# An antibody Fv against a proteinase inhibitor from Acorus calamus

Target inhibitor: MVDCGGKLEWPELVGVKVDVATLIIERENPHVKAAWIPCGRFRFPECCCNRVYLEFSADSTVCKIPRVG

Starting antibody: VH: QVQLVQSGAEVKKPGSSVKVSCKASGYTSSNYYIHWVRQAPGQGLEWMGVIILNVGEPDYNQRFKGRVTITADESTSTAYMELSSLRSEDTAVYYCAREDVLESKMPYWGQGTLVTVSS VL: DIVMTQTPLSLSVTPGQPASISCRSSRSLLNSDGVTYLHWYLQKPGQSPQLLIYKVSNRDIGVPDRFSGSGSGTDFTLKISRVEAEDVGVYYCSQITEYPVTFGQGTKLEIK

The site includes the target's strand from Lys33 to Pro38, the loop carrying Arg41, Phe42 and Phe44, and nearby Arg51 and Phe56. Every structure and outcome here is computed, and none comes from experiment.

Antibody residues are labelled heavy or light, and unlabelled residues belong to the target. Numbering is sequential along each chain. Each mutant is made from, and compared with, the best design so far.

## The light-chain loops and heavy CDR-H2

Q: Light Tyr37 rests against Pro38 and Arg41, while light Thr97 only grazes Arg41 and Phe42. What do light p.Tyr37Thr and p.Thr97Trp do?

A: They are predicted to boost binding, and both are kept. Light Thr37 has no lasting contact, but light Trp97 covers Pro38, Cys39 and Gly40 and hydrogen-bonds to Arg41 through its backbone. The broad indole may take over the tyrosine's packing role.

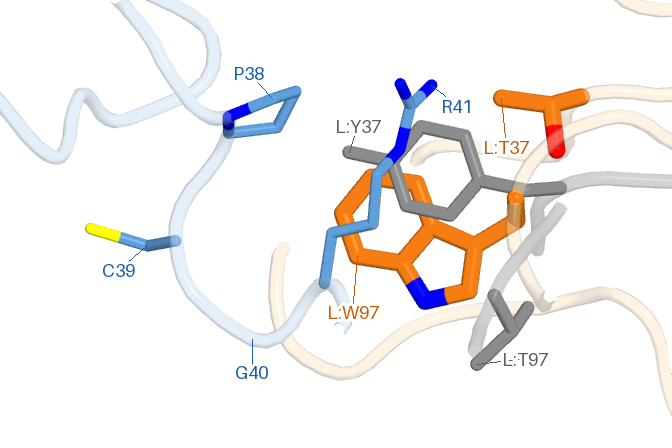
Light p.Thr97Trp and p.Tyr37Thr beside Pro38 to Arg41, with old side chains gray, new ones orange and target residues blue. The close-ups each come from a single predicted structure, whose polar contacts are dashed; the text goes by what most predictions agree on, which may be fewer bonds.

Q: Heavy Glu57 touches Phe44 and forms a salt bridge with Arg51; light Glu98 has no stable partner. What follows from heavy p.Glu57Asp with light p.Glu98Trp?

A: The pair is predicted to boost binding and is carried forward. Heavy Asp57 retains both contacts and adds a hydrogen bond to Tyr53, so the shorter acid may fit better. Light Trp98 finds no lasting contact, although it could still contribute.

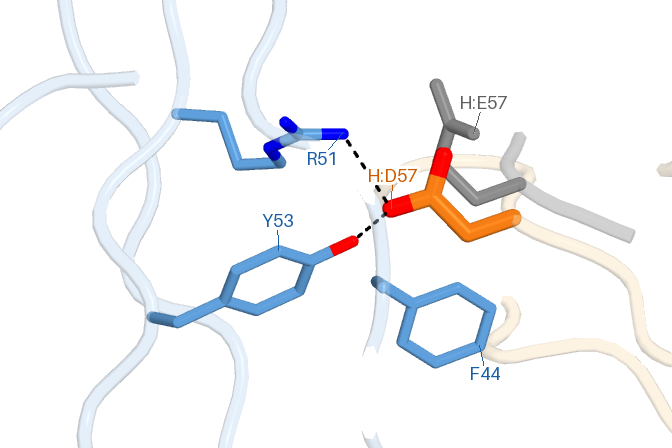
Heavy p.Glu57Asp with Phe44, Arg51 and Tyr53.

Q: The backbone of light Ile96 hydrogen-bonds to Arg41, and light Tyr99 lies against Phe42. How do light p.Ile96Val and p.Tyr99His fare?

A: Predicted binding is about the same, and neither is adopted. Both contacts survive, plausibly because one uses only backbone and the other accepts a smaller ring.

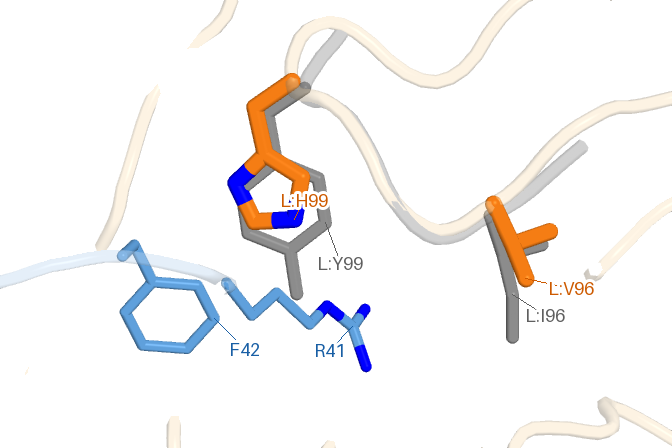
Light p.Tyr99His and p.Ile96Val near Arg41 and Phe42.

## The target's aromatic surfaces

Q: Heavy Ile52 contacts Ile37 and Phe44, and heavy Leu102 contacts Trp36 and Phe56. What happens with heavy p.Ile52Leu and p.Leu102Phe?

A: This mutant is predicted to diminish binding sharply and is dropped. Heavy Leu52 shifts to Ala35, while heavy Phe102 adds Val18 to its partners. Heavy Tyr33 and light Tyr99 both lose Phe42, suggesting that the new shapes disturb packing elsewhere.

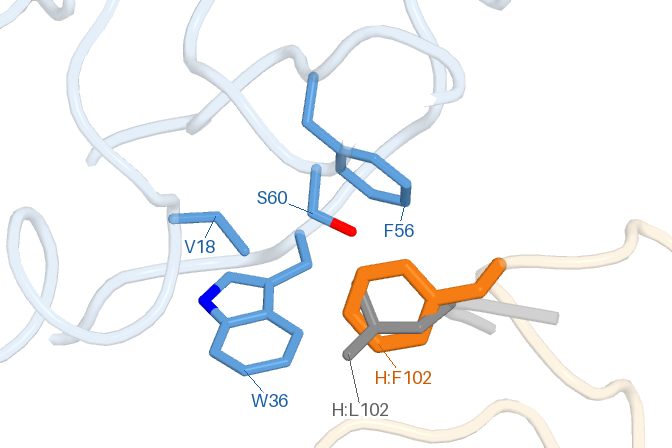
Heavy p.Leu102Phe among Val18, Trp36 and Phe56.

Q: Heavy Asp59 has no steady partner, light Asp33 touches Ser57 and hydrogen-bonds to the Ala58 backbone, and light Tyr99 meets Phe42. What comes of heavy p.Asp59Val with light p.Asp33Asn and p.Tyr99Ala?

A: Together they are predicted to boost binding, and all three stay. Heavy Val59 and heavy Val50 now pack against Phe42 and Phe44. Light Ala99 still reaches Phe42, and light Asn33 hydrogen-bonds to the Cys39 backbone, though heavy Asp57 loses Tyr53. Compact nonpolar side chains probably suit the two phenyl rings, but no single mutation can be credited.

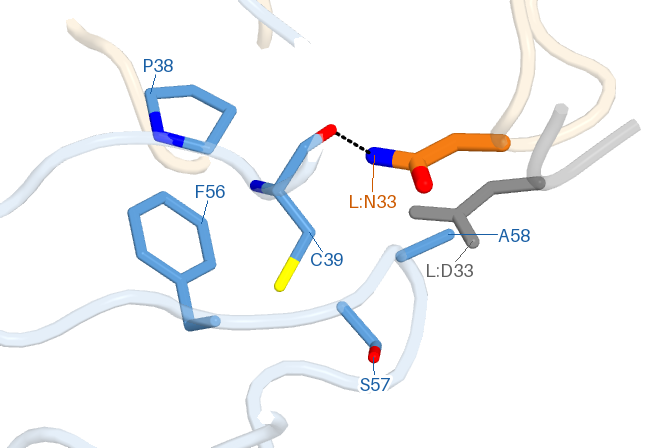
Light p.Asp33Asn near Cys39, Ser57 and Ala58.

## Around Arg41, Phe44 and Arg51

Q: Heavy Ser30 touches Trp36, heavy Asp57 touches Pro45 and pairs with Arg51, and heavy Glu99 pairs with Arg41. What is the effect of heavy p.Ser30Asn, p.Asp57Thr and p.Glu99Arg?

A: They are predicted to diminish binding greatly and are discarded. The complex cannot be modelled reliably, so its contacts are unknown. Removing two salt-bridging acids and putting a positive charge opposite Arg41 is a likely cause.

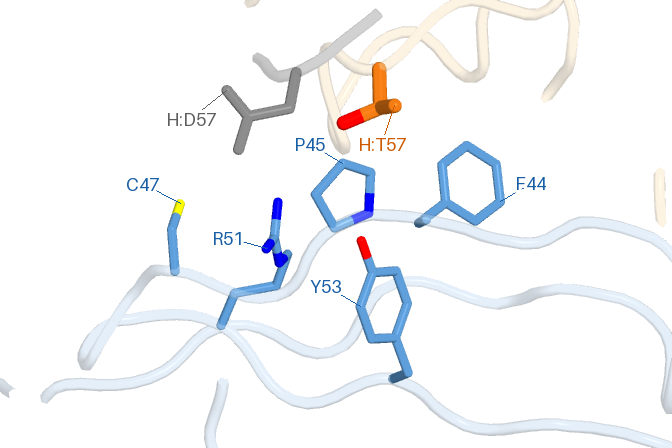
Heavy p.Asp57Thr with Phe44, Pro45 and Arg51.

Q: Heavy Ile51 brushes Phe44, heavy Asp57 engages Pro45 and Arg51, and light Ala99 touches Phe42. How does a mutant with heavy p.Ile51Trp, heavy p.Asp57Leu and light p.Ala99Tyr compare?

A: It is predicted to diminish binding and is set aside. Neither new heavy residue holds a contact. Light Tyr99 meets Phe42, but heavy Val50 loses both phenylalanines. That loss and the missing Arg51 salt bridge may each matter.

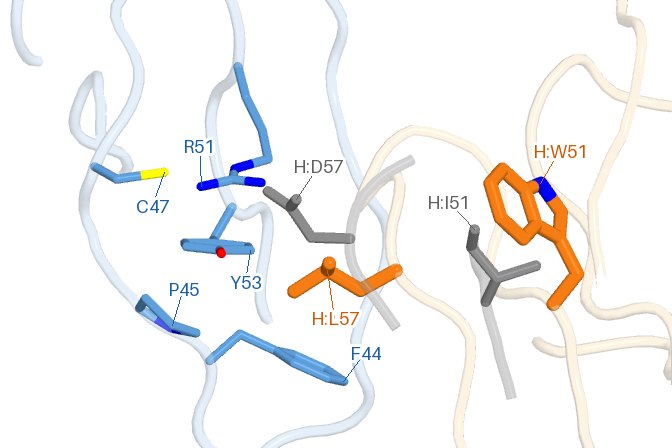
Heavy p.Asp57Leu and p.Ile51Trp with Phe44, Pro45 and Arg51.

Q: Heavy Tyr33 hydrogen-bonds to the Trp36 backbone and leans on Phe44; light Ala99 touches Phe42. What about heavy p.Tyr33Trp with light p.Ala99Gly?

A: Binding is predicted to hold roughly steady, so the best design so far stands. Heavy Trp33 keeps the hydrogen bond and spreads over Ile37, Pro38, Arg41, Phe42 and Phe44, while light Gly99 scarcely reaches Phe42. A gain and a loss may cancel, or both may be minor.

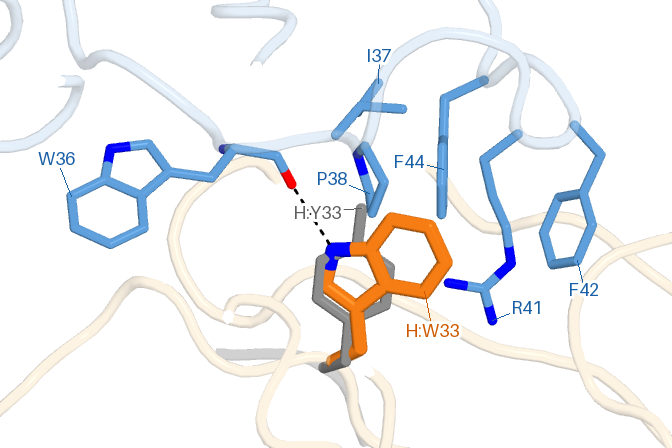
Heavy p.Tyr33Trp among Trp36, Arg41, Phe42 and Phe44.

Q: Heavy Ile52 sits against Ala35 and Phe44, and light Ser32 skims Cys39 and Gly40. What do heavy p.Ile52Met and light p.Ser32Glu bring?

A: The mutations are predicted to diminish binding, and neither is kept. Heavy Met52 adds Ile37 and Tyr53, and light Glu32 touches Gly40, but light Asn33 loses its bond to Cys39. Methionine may reach farther yet fit less well than isoleucine, though the contacts do not settle the cause.

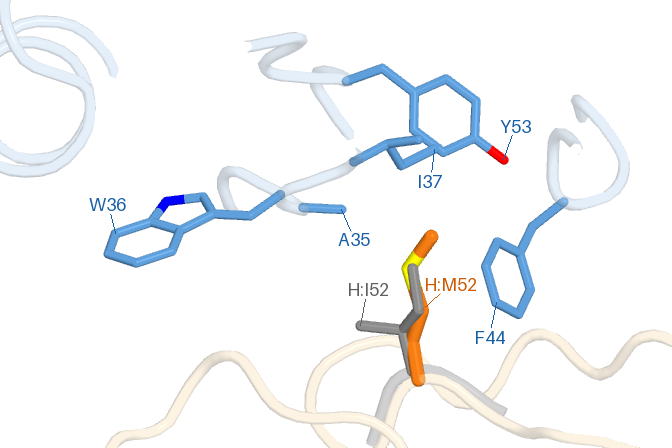
Heavy p.Ile52Met with Ala35, Ile37, Phe44 and Tyr53.

Q: Heavy Val59 contacts Phe42 and Phe44, and light Asn33 bonds to the Cys39 backbone. Where do heavy p.Val59Pro and light p.Asn33Thr lead?

A: The combination is predicted to diminish binding steeply and is dropped. Heavy Pro59 keeps both rings, but light Thr33 loses the hydrogen bond. Heavy Tyr33 and heavy Val50 release Phe44, and heavy Asn54 loses its bond to Ala34. Proline's constrained backbone may distort CDR-H2.

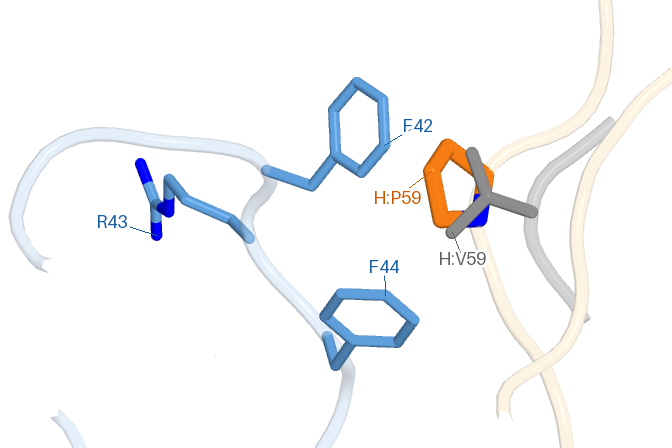
Heavy p.Val59Pro beside Phe42, Arg43 and Phe44.

Q: Heavy Tyr33 engages the Trp36 backbone and Phe44, while light Ala99 meets Phe42. How do heavy p.Tyr33Arg and light p.Ala99Val fare?

A: They are predicted to diminish binding severely and are not retained. Light Val99 still touches Phe42. Heavy Arg33 preserves the backbone bond but gives up Phe44 and lies close to Arg41, making charge repulsion a likely reason.

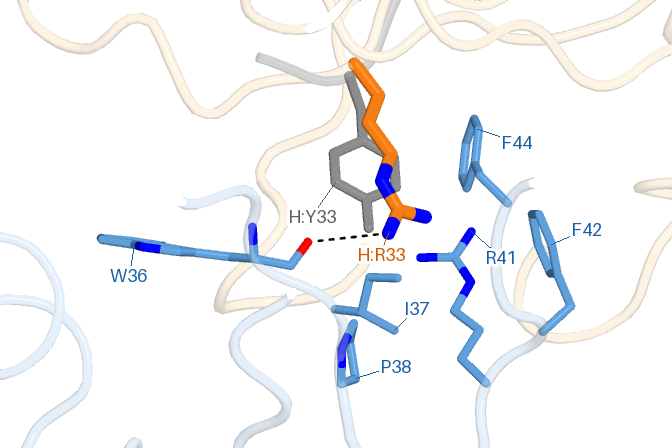
Heavy p.Tyr33Arg near Trp36, Arg41 and Phe44.

## CDR-H3 and its neighbouring loops

Q: Heavy Leu102 rests on Trp36 and Phe56, and light Ser32 grazes Cys39 and Gly40. What results from heavy p.Leu102Gly with light p.Ser32Leu?

A: This mutant is predicted to diminish binding and is left behind. Heavy Gly102 makes only a glancing contact with Phe56, and light Leu32 finds no partner. Uncovering the two aromatic rings probably costs hydrophobic packing.

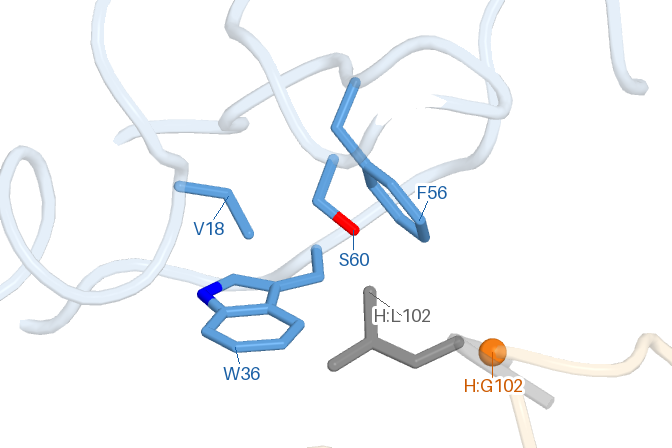
Heavy p.Leu102Gly with Val18, Trp36 and Phe56.

Q: Heavy Asp57 touches Pro45 and bridges to Arg51, and heavy Glu99 bridges to Arg41. What do heavy p.Asp57Gly and p.Glu99Arg do?

A: They are predicted to diminish binding greatly, and both are discarded. No dependable arrangement of the complex emerges. With heavy Ser30 unchanged this time, the suspicion falls more firmly on replacing the acids, although their separate shares remain unknown.

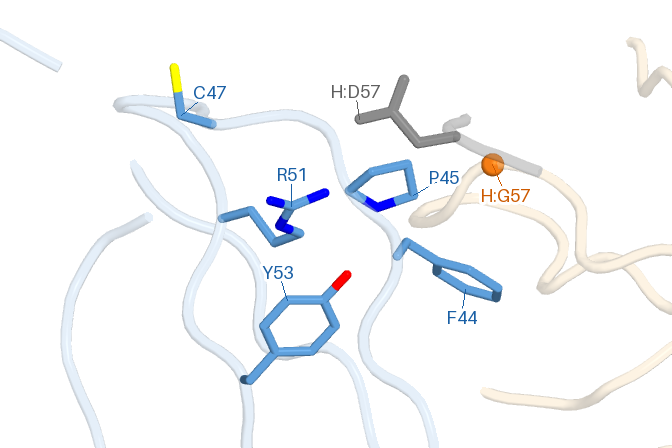
Heavy p.Asp57Gly with Pro45, Arg51 and Tyr53.

## The heavy-chain loops around Trp36 and Phe44

Q: Heavy Ser30 touches Trp36, heavy Val59 contacts Phe42 and Phe44, and light Trp98 brushes Phe42. What follows from heavy p.Ser30Thr, heavy p.Val59Asp and light p.Trp98Glu?

A: The trio is predicted to diminish binding and is not adopted. Heavy Thr30 leaves Trp36, heavy Asp59 keeps only Phe44, and light Glu98 remains marginal. A carboxylate probably suits the phenylalanine pair less well than valine does.

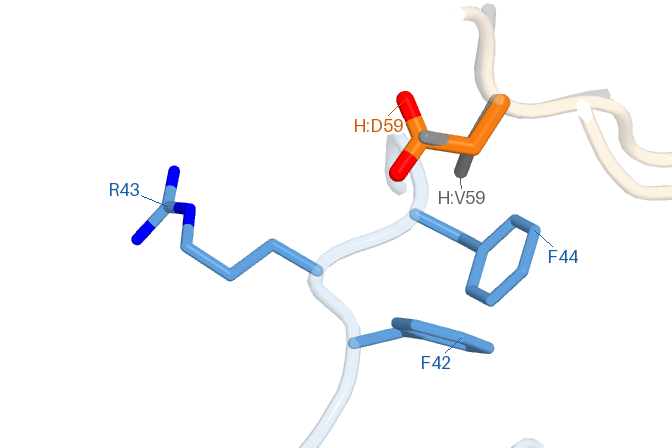
Heavy p.Val59Asp beside Phe42, Arg43 and Phe44.

Q: Heavy Ser30 meets Trp36. Heavy Val55 lies against Ala35 and Arg51, and its backbone hydrogen-bonds to the latter. How do heavy p.Ser30Met and p.Val55Trp compare?

A: They are predicted to diminish binding, so neither stays. Heavy Met30 has no lasting contact. Heavy Trp55 retains the backbone bond but packs against Lys33 and Asn50 instead, perhaps because it is too large for the valine's niche.

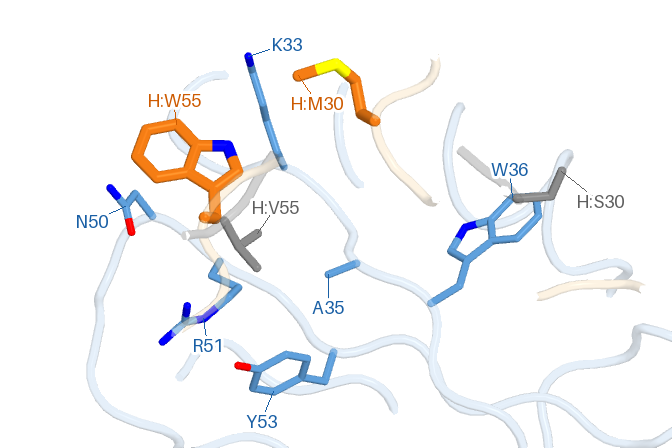
Heavy p.Val55Trp and p.Ser30Met with Lys33, Trp36, Asn50 and Arg51.

Q: Heavy Ser30 rests on Trp36, and heavy Pro58 skims Phe44 and Pro45. What happens with heavy p.Ser30Asp and p.Pro58Leu?

A: Little change in binding is predicted, and the best design so far remains. Heavy Asp30 loses Trp36, suggesting that this contact is dispensable, and heavy Leu58 only grazes Phe44. Packing around the phenylalanines rearranges, with gains possibly offsetting losses.

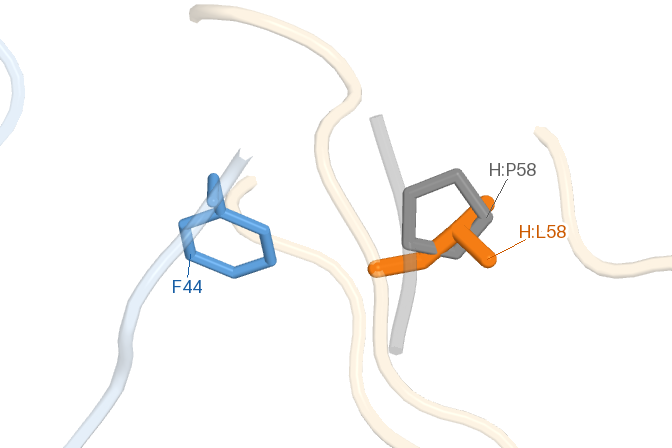
Heavy p.Pro58Leu beside Phe44.

Q: Heavy Ile52 contacts Ala35 and Phe44, and heavy Val101 contacts Pro38 and Phe56. What is the effect of heavy p.Ile52Leu and p.Val101Ile?

A: The pair is predicted to diminish binding sharply and is dropped. Both positions keep their partners and heavy Ile101 adds Trp36, so the contacts do not explain the result. Both mutants containing heavy Leu52 fare very poorly, hinting that isoleucine's branching matters, but neither tests it alone.

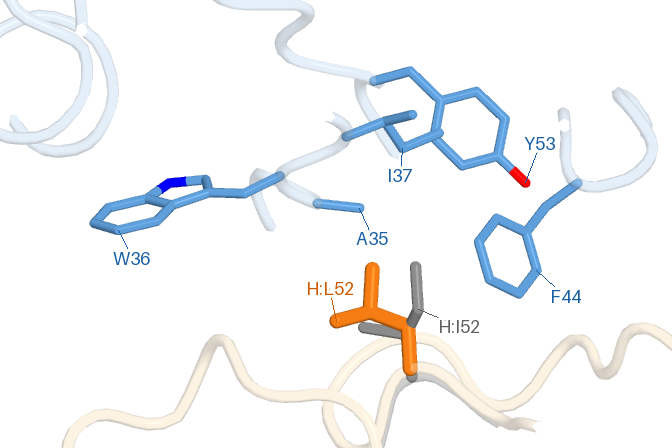
Heavy p.Ile52Leu with Ala35, Ile37 and Phe44.

## The whole interface

The best design overall carries heavy p.Glu57Asp and p.Asp59Val, with light p.Asp33Asn, p.Tyr37Thr, p.Thr97Trp, p.Glu98Trp and p.Tyr99Ala. Together they are predicted to boost binding greatly over the start, with moderate confidence in the modelled interface.

Its sequence: VH: QVQLVQSGAEVKKPGSSVKVSCKASGYTSSNYYIHWVRQAPGQGLEWMGVIILNVGDPVYNQRFKGRVTITADESTSTAYMELSSLRSEDTAVYYCAREDVLESKMPYWGQGTLVTVSS VL: DIVMTQTPLSLSVTPGQPASISCRSSRSLLNSNGVTTLHWYLQKPGQSPQLLIYKVSNRDIGVPDRFSGSGSGTDFTLKISRVEAEDVGVYYCSQIWWAPVTFGQGTKLEIK

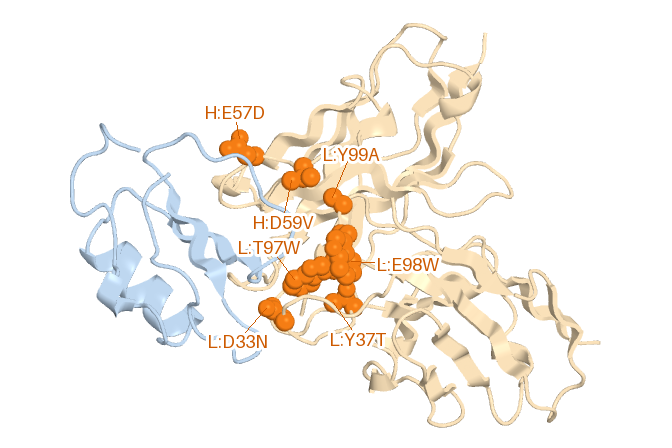
The final complex, with the target pale blue, the antibody pale orange and side chains that differ from the start as orange spheres.

Because the mutations come in groups, preferences at single positions are inferences. The predictions favor acids facing the target's arginines: heavy Glu99 at Arg41 and heavy Asp57 at Arg51. Around Phe42 and Phe44 they favor compact nonpolar residues, namely heavy Val50, heavy Ile52, heavy Val59 and light Ala99. Heavy Val101 and heavy Leu102 supply aliphatic cover for Pro38, Trp36 and Phe56. An aromatic hydrogen-bond donor at heavy 33 suits the Trp36 backbone, while a broad ring at light 97 and an amide at light 33 suit the stretch from Pro38 to Arg41.

The predictions argue against arginine at heavy 33 or 99, losing the acid at heavy 57, leucine or methionine at heavy 52, tryptophan at heavy 55, proline or aspartate at heavy 59, and glycine or phenylalanine at heavy 102. Overall, they favor matched charge and shape over simply touching more of the target.